# Side-chain substitutions in a minibinder against a FeoA-like domain

An arginine sits in a loop between a strand and a helix of the target, a ferrous iron transporter FeoA-like domain-containing protein from the FCB group. Beside it lies the site addressed here by a 66-residue minibinder.

Target sequence: MSFSGSALPVDTPVQLPTASTNASEQEFVELRLAEVPLRQTVELVRIDLPPEQAEPLLERGVLPGCRICPVRSSPSGDPIISIDGSLLAFRKETAACLCVRLITQLRDAG

Starting binder sequence: GPNEWTERTIIEALLRLLKMYERKGIPKNVLVQKIAPDELRVDVIKDSGEVETMTIPKKDFNKIPQ

Predicted starting complex, target first:
């Protein structure tokens, strides 16, 4: 009876994860680093920190696109992460400002 | 060997450092890199963006307060 129009943008550029392919099947599962379980490798998407706080991290290889794996949590809840052979401990407040996404092939989500 | 940093001892050293900073009321982001088998570089990154850098030899691991 009713015809639901699916007014999807047909010409969405693919530069951002919001491209129609990414939006139509696999939603971006964006998390904050503070939410990532131990031993789950994720990809850094962006750093939502003021430039003066972000710059020292960027200079030390904490860059969008890098792979991060939480390996331990401190008693206070501060994650210790592995990044390119280095270990970095973030305060949980800082980790809440690091946006990450799952690196999924989806066949082996364990 | 016994004077080399391993991932396990680096994590334990980092946990001790985080606890020490927490007691001093200075919660910080801390980066640790093994720059030689027996040497860690530790960058303590303050909220201001200022970084304090130190090197910790493996022989000093047990000198870090528990």
């Amino acid at each position: 009876m009713s015809f639901s129009g699916s007014a999807l943008p047909v010409d969405t550029p693919v530069q951002l994860p919001t491209a129609s392919t990414n939006a139509s099947e696999q939603e971006f599962v964006e998390l904050r680093l503070a939410e990532v379980p131990l031993r789950q490798t994720v990809e850094l998407v962006r750093i939502d920190l003021p430039p003066e706080q972000a710059e020292p991290l960027l200079e030390r290889g904490v860059l969008p696109g890098c792979r991060i794996c939480p390996v331990r949590s401190s008693p206070s809840g501060d994650p210790i992460i592995s990044i390119d052979g280095s270990l970095l401990a973030f305060r949980k407040e800082t980790a809440a400002c690091l946006c990450v996404r799952l690196i999924t092939q989806l066949r082996d989500a364990g | 060997g016994p004077n080399e940093w391993t991932e396990r001892t680096i994590i334990e050293a980092l946990l001790r450092l985080l606890k020490m900073y927490e007691r001093k009321g200075i919660p910080k982001n801390v980066l640790v890199q093994k720059i030689a088998p027996d040497e860690l570089r530790v960058d303590v990154i303050k909220d201001s963006g200022e970084v304090e850098t130190m090197t910790i030899p493996k022989k000093d691991f047990n000198k870090i307060p528990q």

All structures and effects described here were computed, not measured. In the starting design, the first running best, the binder's helix lay across target R72, I80 and A89, while its first strand paired with the backbone of target L87 and A89.

## L15W and V30M

In the binder's helix, L15 rested on target R72, S74 and I80; in its first strand, V30 shared a backbone hydrogen bond with target A89. The prediction for this pair was greatly impaired binding. Both new residues kept those contacts. Tryptophan may have been too bulky, or methionine less suited to the strand.

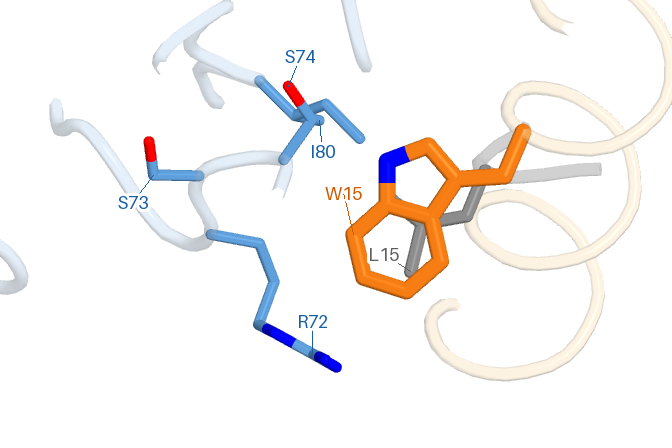
L15W beside target R72, S74 and I80, with the old side chain gray, the new one orange and target residues blue. In every panel, a dashed line is a polar contact in that particular model; the description keeps to bonds found in a majority of the models.

## K28D and D43Y

Binder K28 grazed target R91, and D43, in the second strand, formed a salt bridge with target R60. According to the prediction, this variant bound about as well as the running best. D28 remained peripheral and Y43 lay against R60, suggesting that the salt bridge was dispensable.

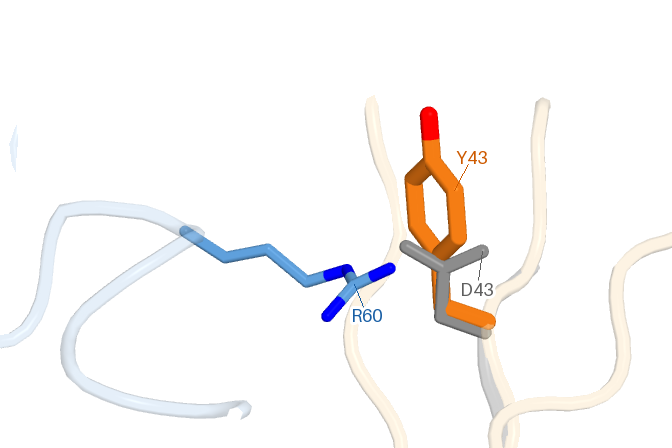
D43Y with target R60.

## L14M and L15F

Binder helix residue L14 touched target I80 and A89, while L15 met target R72, S74 and I80. Predicted affinity fell. M14 added target L87 and L88, and F15 added target S73, but binder E22 lost its hydrogen bond to target S76. Enlarging both neighbours together may have disturbed the seating of the helix.

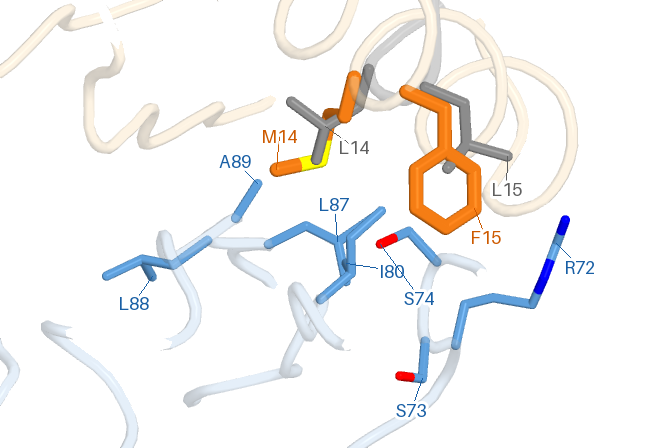
L14M and L15F with target R72, S73, S74, I80 and L87 to A89.

## V32Y and S48R

Binder V32 paired with the backbone of target L87, and loop residue S48 scarcely reached target E52. Together, the substitutions had little effect on modelled binding. Y32 kept the pairing and leaned on target S86 and L87, while R48 stayed marginal. Binder D47 lost its salt bridge to target R91, perhaps offsetting the added packing.

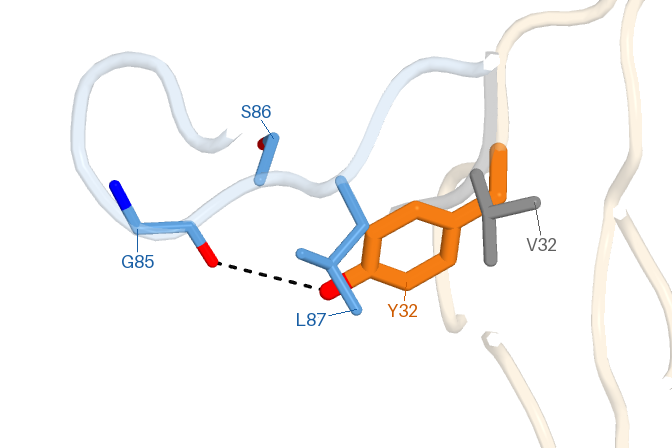
V32Y with target G85, S86 and L87.

## L18I and G49V

Binder helix residue L18 covered target I80 and A89; G49, in the third strand, brushed target E52 and P56. With both substitutions, the binder was predicted to be a looser partner. V49 settled against E52, but I18 lost I80. Isoleucine branches close to the backbone and may have lacked leucine's reach, though replacing glycine could also have cost something.

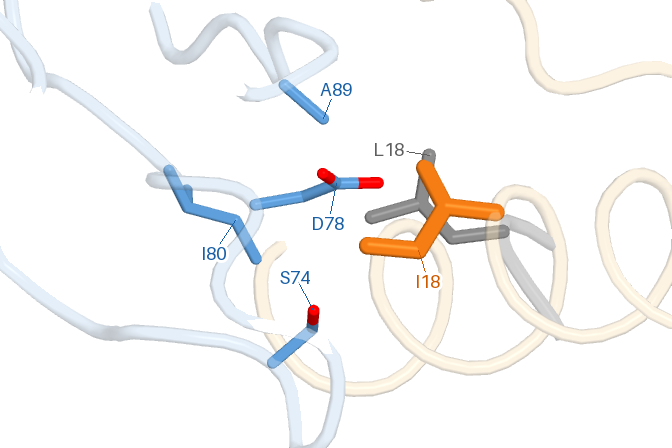
L18I with target S74, D78, I80 and A89.

## L15N and N29Y

Binder L15 lay on target R72, S74 and I80. N29, in the first strand, touched target F90 and hydrogen-bonded to target T94 and the R91 backbone. Modelling indicated severely impaired binding. N15 made almost no contact, and Y29 turned to target L57 and the Q53 backbone. Losing both the hydrophobic packing and the original hydrogen bonds probably contributed.

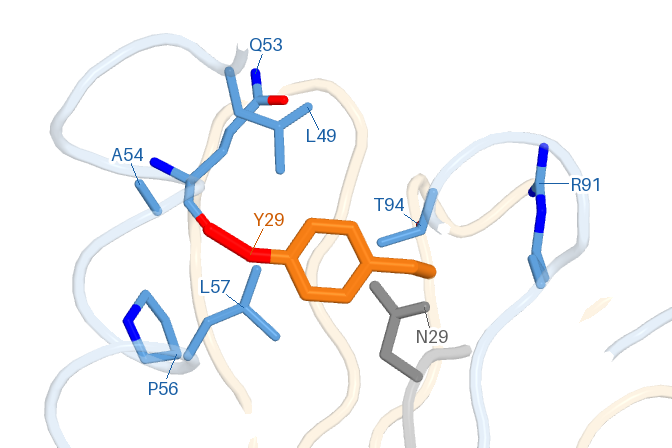
N29Y with target Q53, L57, R91 and T94.

## N29Q

Here binder N29, which bridged target T94 and the R91 backbone, was replaced alone. The variant was predicted to bind worse than the running best. Q29 retained target F90 and T94 but lost the bond to R91, and binder P27 also left that arginine. The amide apparently needed asparagine's shorter length to reach both partners.

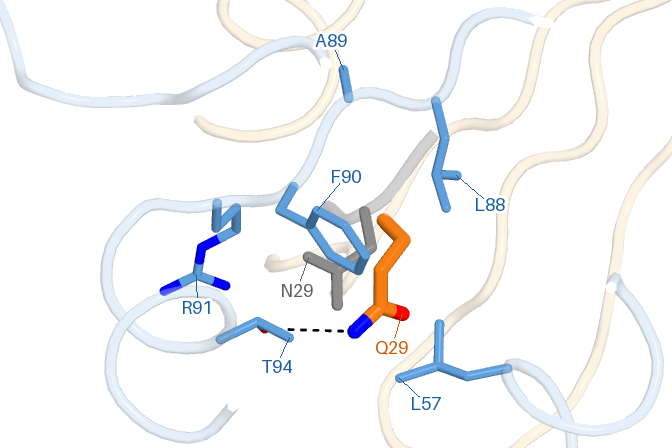
N29Q with target F90, R91 and T94.

## L15Q and E22N

Along the binder's helix, L15 contacted target R72, S74 and I80, and E22 hydrogen-bonded to target S76. Computed affinity dropped. Q15 no longer touched R72, and the shorter N22 lost the hydrogen bond. A polar amide may have been a poor neighbour for I80, although neither substitution was isolated.

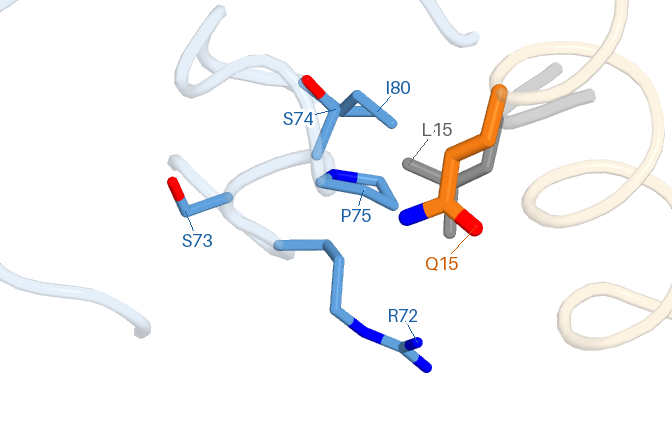
L15Q with target R72, S74 and I80.

## P27E

Binder loop residue P27 rested against target R91. Introducing glutamate left predicted binding essentially unchanged. E27 found no lasting partner despite the nearby positive charge, while binder D47 gained contact with target Q53. The proline's contact seemed minor or easily compensated.

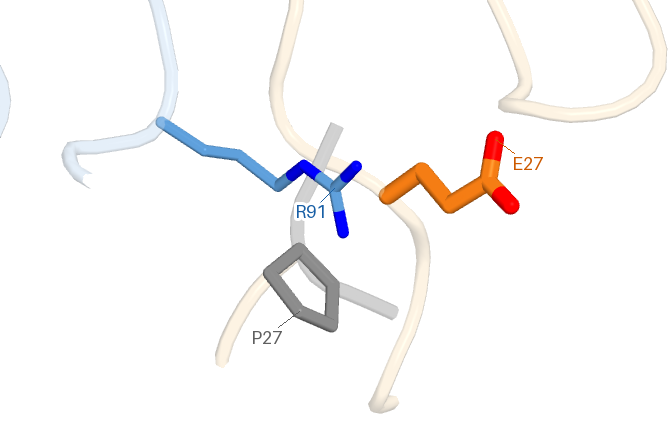
P27E with target R91.

## V32A

Binder V32 held target L87 through a backbone hydrogen bond. With alanine, the binder was predicted to be a tighter partner, and this variant became the running best. A32 made the same bond, so the contacts did not explain the gain.

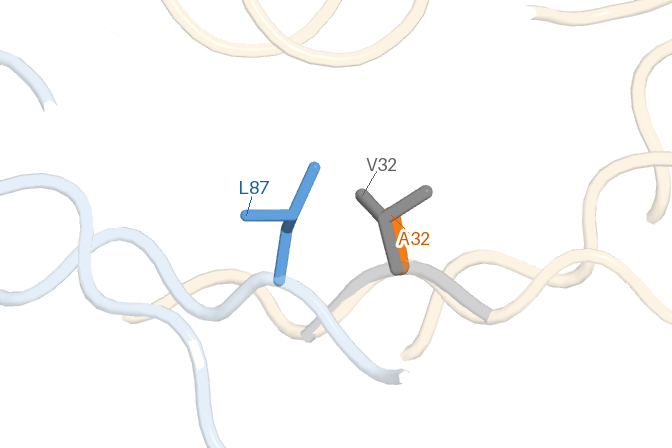
V32A with target L87.

## L15F and L31S

Binder L15 sat against target R72, S74 and I80, and first-strand L31 against target R60 and L88. The calculation gave improved binding, and both substitutions were carried forward.

F15 extended to target S73, and binder L18 reached target D78, whereas S31 kept only L88. Binder E12, E22 and V51 lost their links to target R72, S76 and P56, respectively. The broad aromatic ring plausibly outweighed these losses, but its poorer showing alongside L14M suggested that context mattered.

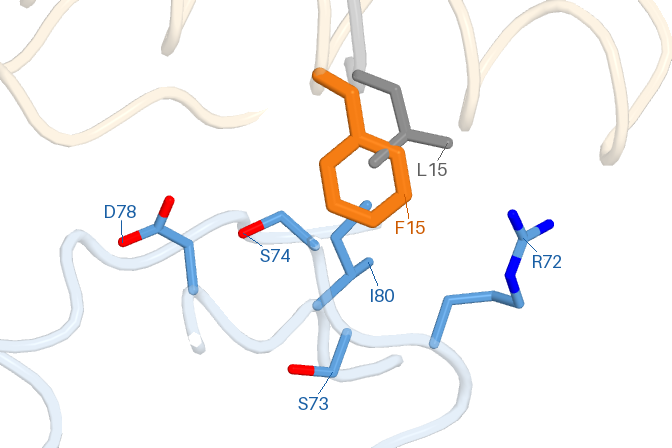
L15F with target R72, S73, S74 and I80.

## D47E and V51I

Binder loop residue D47 formed a salt bridge with target R91, and third-strand V51 touched target R60. Predicted affinity fell below that of the running best. E47 lost the bridge, and I51 exchanged R60 for target P56. Both substitutions preserved chemical character, so the extra length was the likely difficulty.

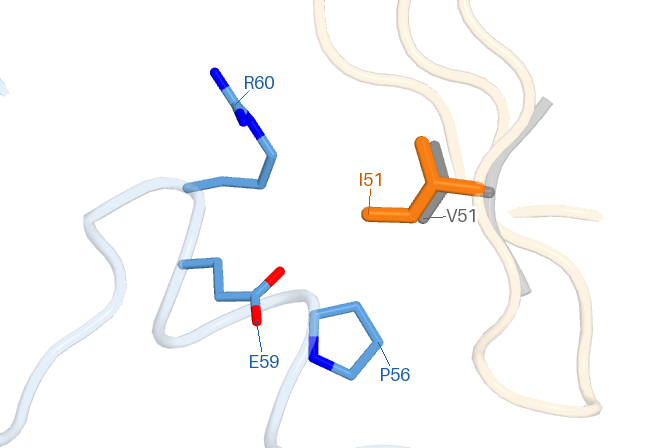
V51I with target P56, E59 and R60.

## K28A and S31L

In the binder's first strand, K28 skimmed target R91 and S31 touched target L88. The pair improved modelled binding, giving a new running best. Restored L31 again spanned target R60 and L88, binder Q33 hydrogen-bonded to target S86, and binder V51 regained target P56. A28 remained peripheral. Leucine's packing probably helped, as might removing a positive charge near R91.

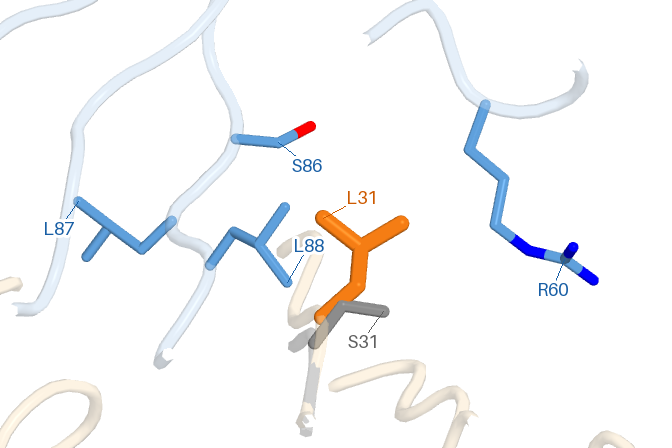
S31L with target R60, S86 and L88.

## I11Q and A28D

Binder helix residue I11 lay against target R72 and I80, while A28 hardly met target R91. This variant was expected to be a looser partner than the running best. Yet Q11 kept its contacts and hydrogen-bonded to R72, and D28 gained a backbone hydrogen bond with R91. Burying a polar group, or bringing binder R8 close to the like-charged R72, may have outweighed those bonds.

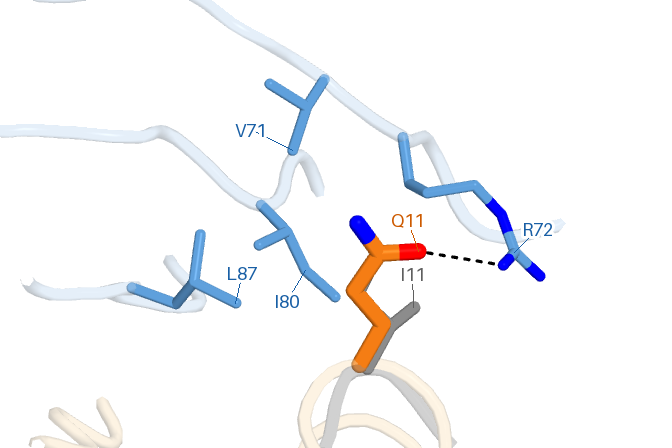
I11Q with target V71, R72, I80 and L87.

## L18E and S48L

Binder L18 now contacted target D78, A89 and R91; S48 lay at the fringe of target E52. The computed result was sharply impaired binding. E18 kept only D78, placing two negative charges together, and binder Q33 lost its bond to target S86. Since L48 remained marginal, repulsion and lost packing at position 18 were the likelier causes.

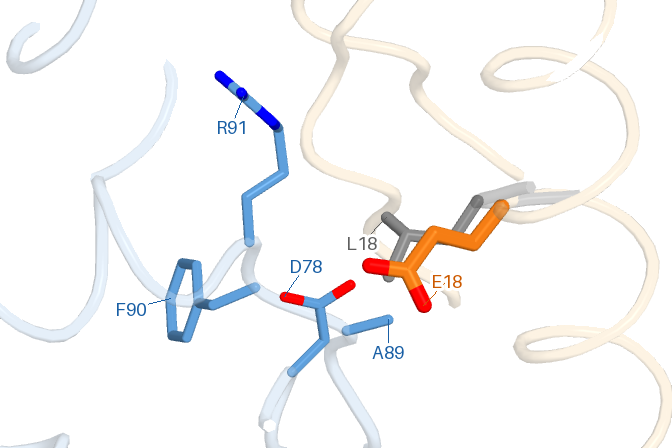
L18E with target D78, A89 and R91.

## L31M and A32L

Binder L31 touched target R60 and L88, and A32 paired with the backbone of target L87. By prediction, the variant bound much like the running best, which was retained. Both new residues preserved those contacts, although binder I10 lost L87. Methionine appeared to be a reasonable hydrophobic stand-in for leucine.

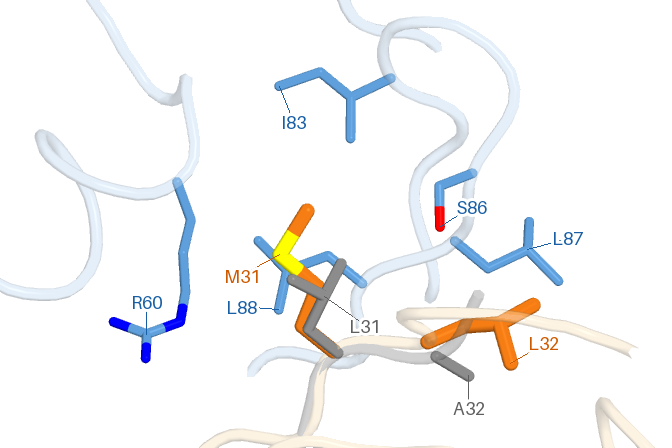
L31M and A32L with target R60, L87 and L88.

## The resulting design: L15F, K28A and V32A

The best design overall carried these substitutions and was predicted to bind far better than the start.

Final binder sequence: GPNEWTERTIIEALFRLLKMYERKGIPANVLAQKIAPDELRVDVIKDSGEVETMTIPKKDFNKIPQ

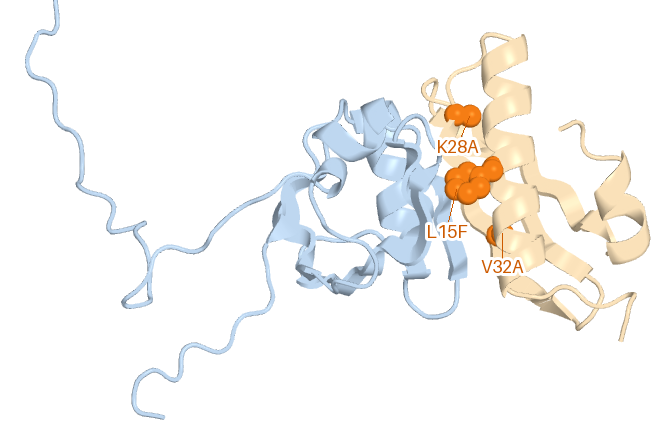
The final complex, with the target pale blue, the binder pale orange and side chains that differ from the start as orange spheres.

## What the target wants from a binder

The predictions favored a hydrophobic helix face, formed by binder I10, I11, L14, F15 and L18, over the region around target I80, L87 and A89. Leucine suited position 18, and phenylalanine suited position 15 when L14 was retained.

They also favored a binder strand paired through positions 30 and 32 with target A89 and L87. It did best with asparagine at 29 to bridge target R91 and T94, a leucine-like side chain at 31 against target R60 and L88, and alanine in preference to valine at 32. Binder D47 supplied a salt bridge to target R91, while the bridge from D43 appeared replaceable.

The predictions argued against longer side chains at binder position 29. Less certainly, because the substitutions came in pairs, they disfavored polar residues at 11 or 15, tryptophan at 15, lengthening 47 and 51 together, and isoleucine or especially an acid at 18, beside target D78.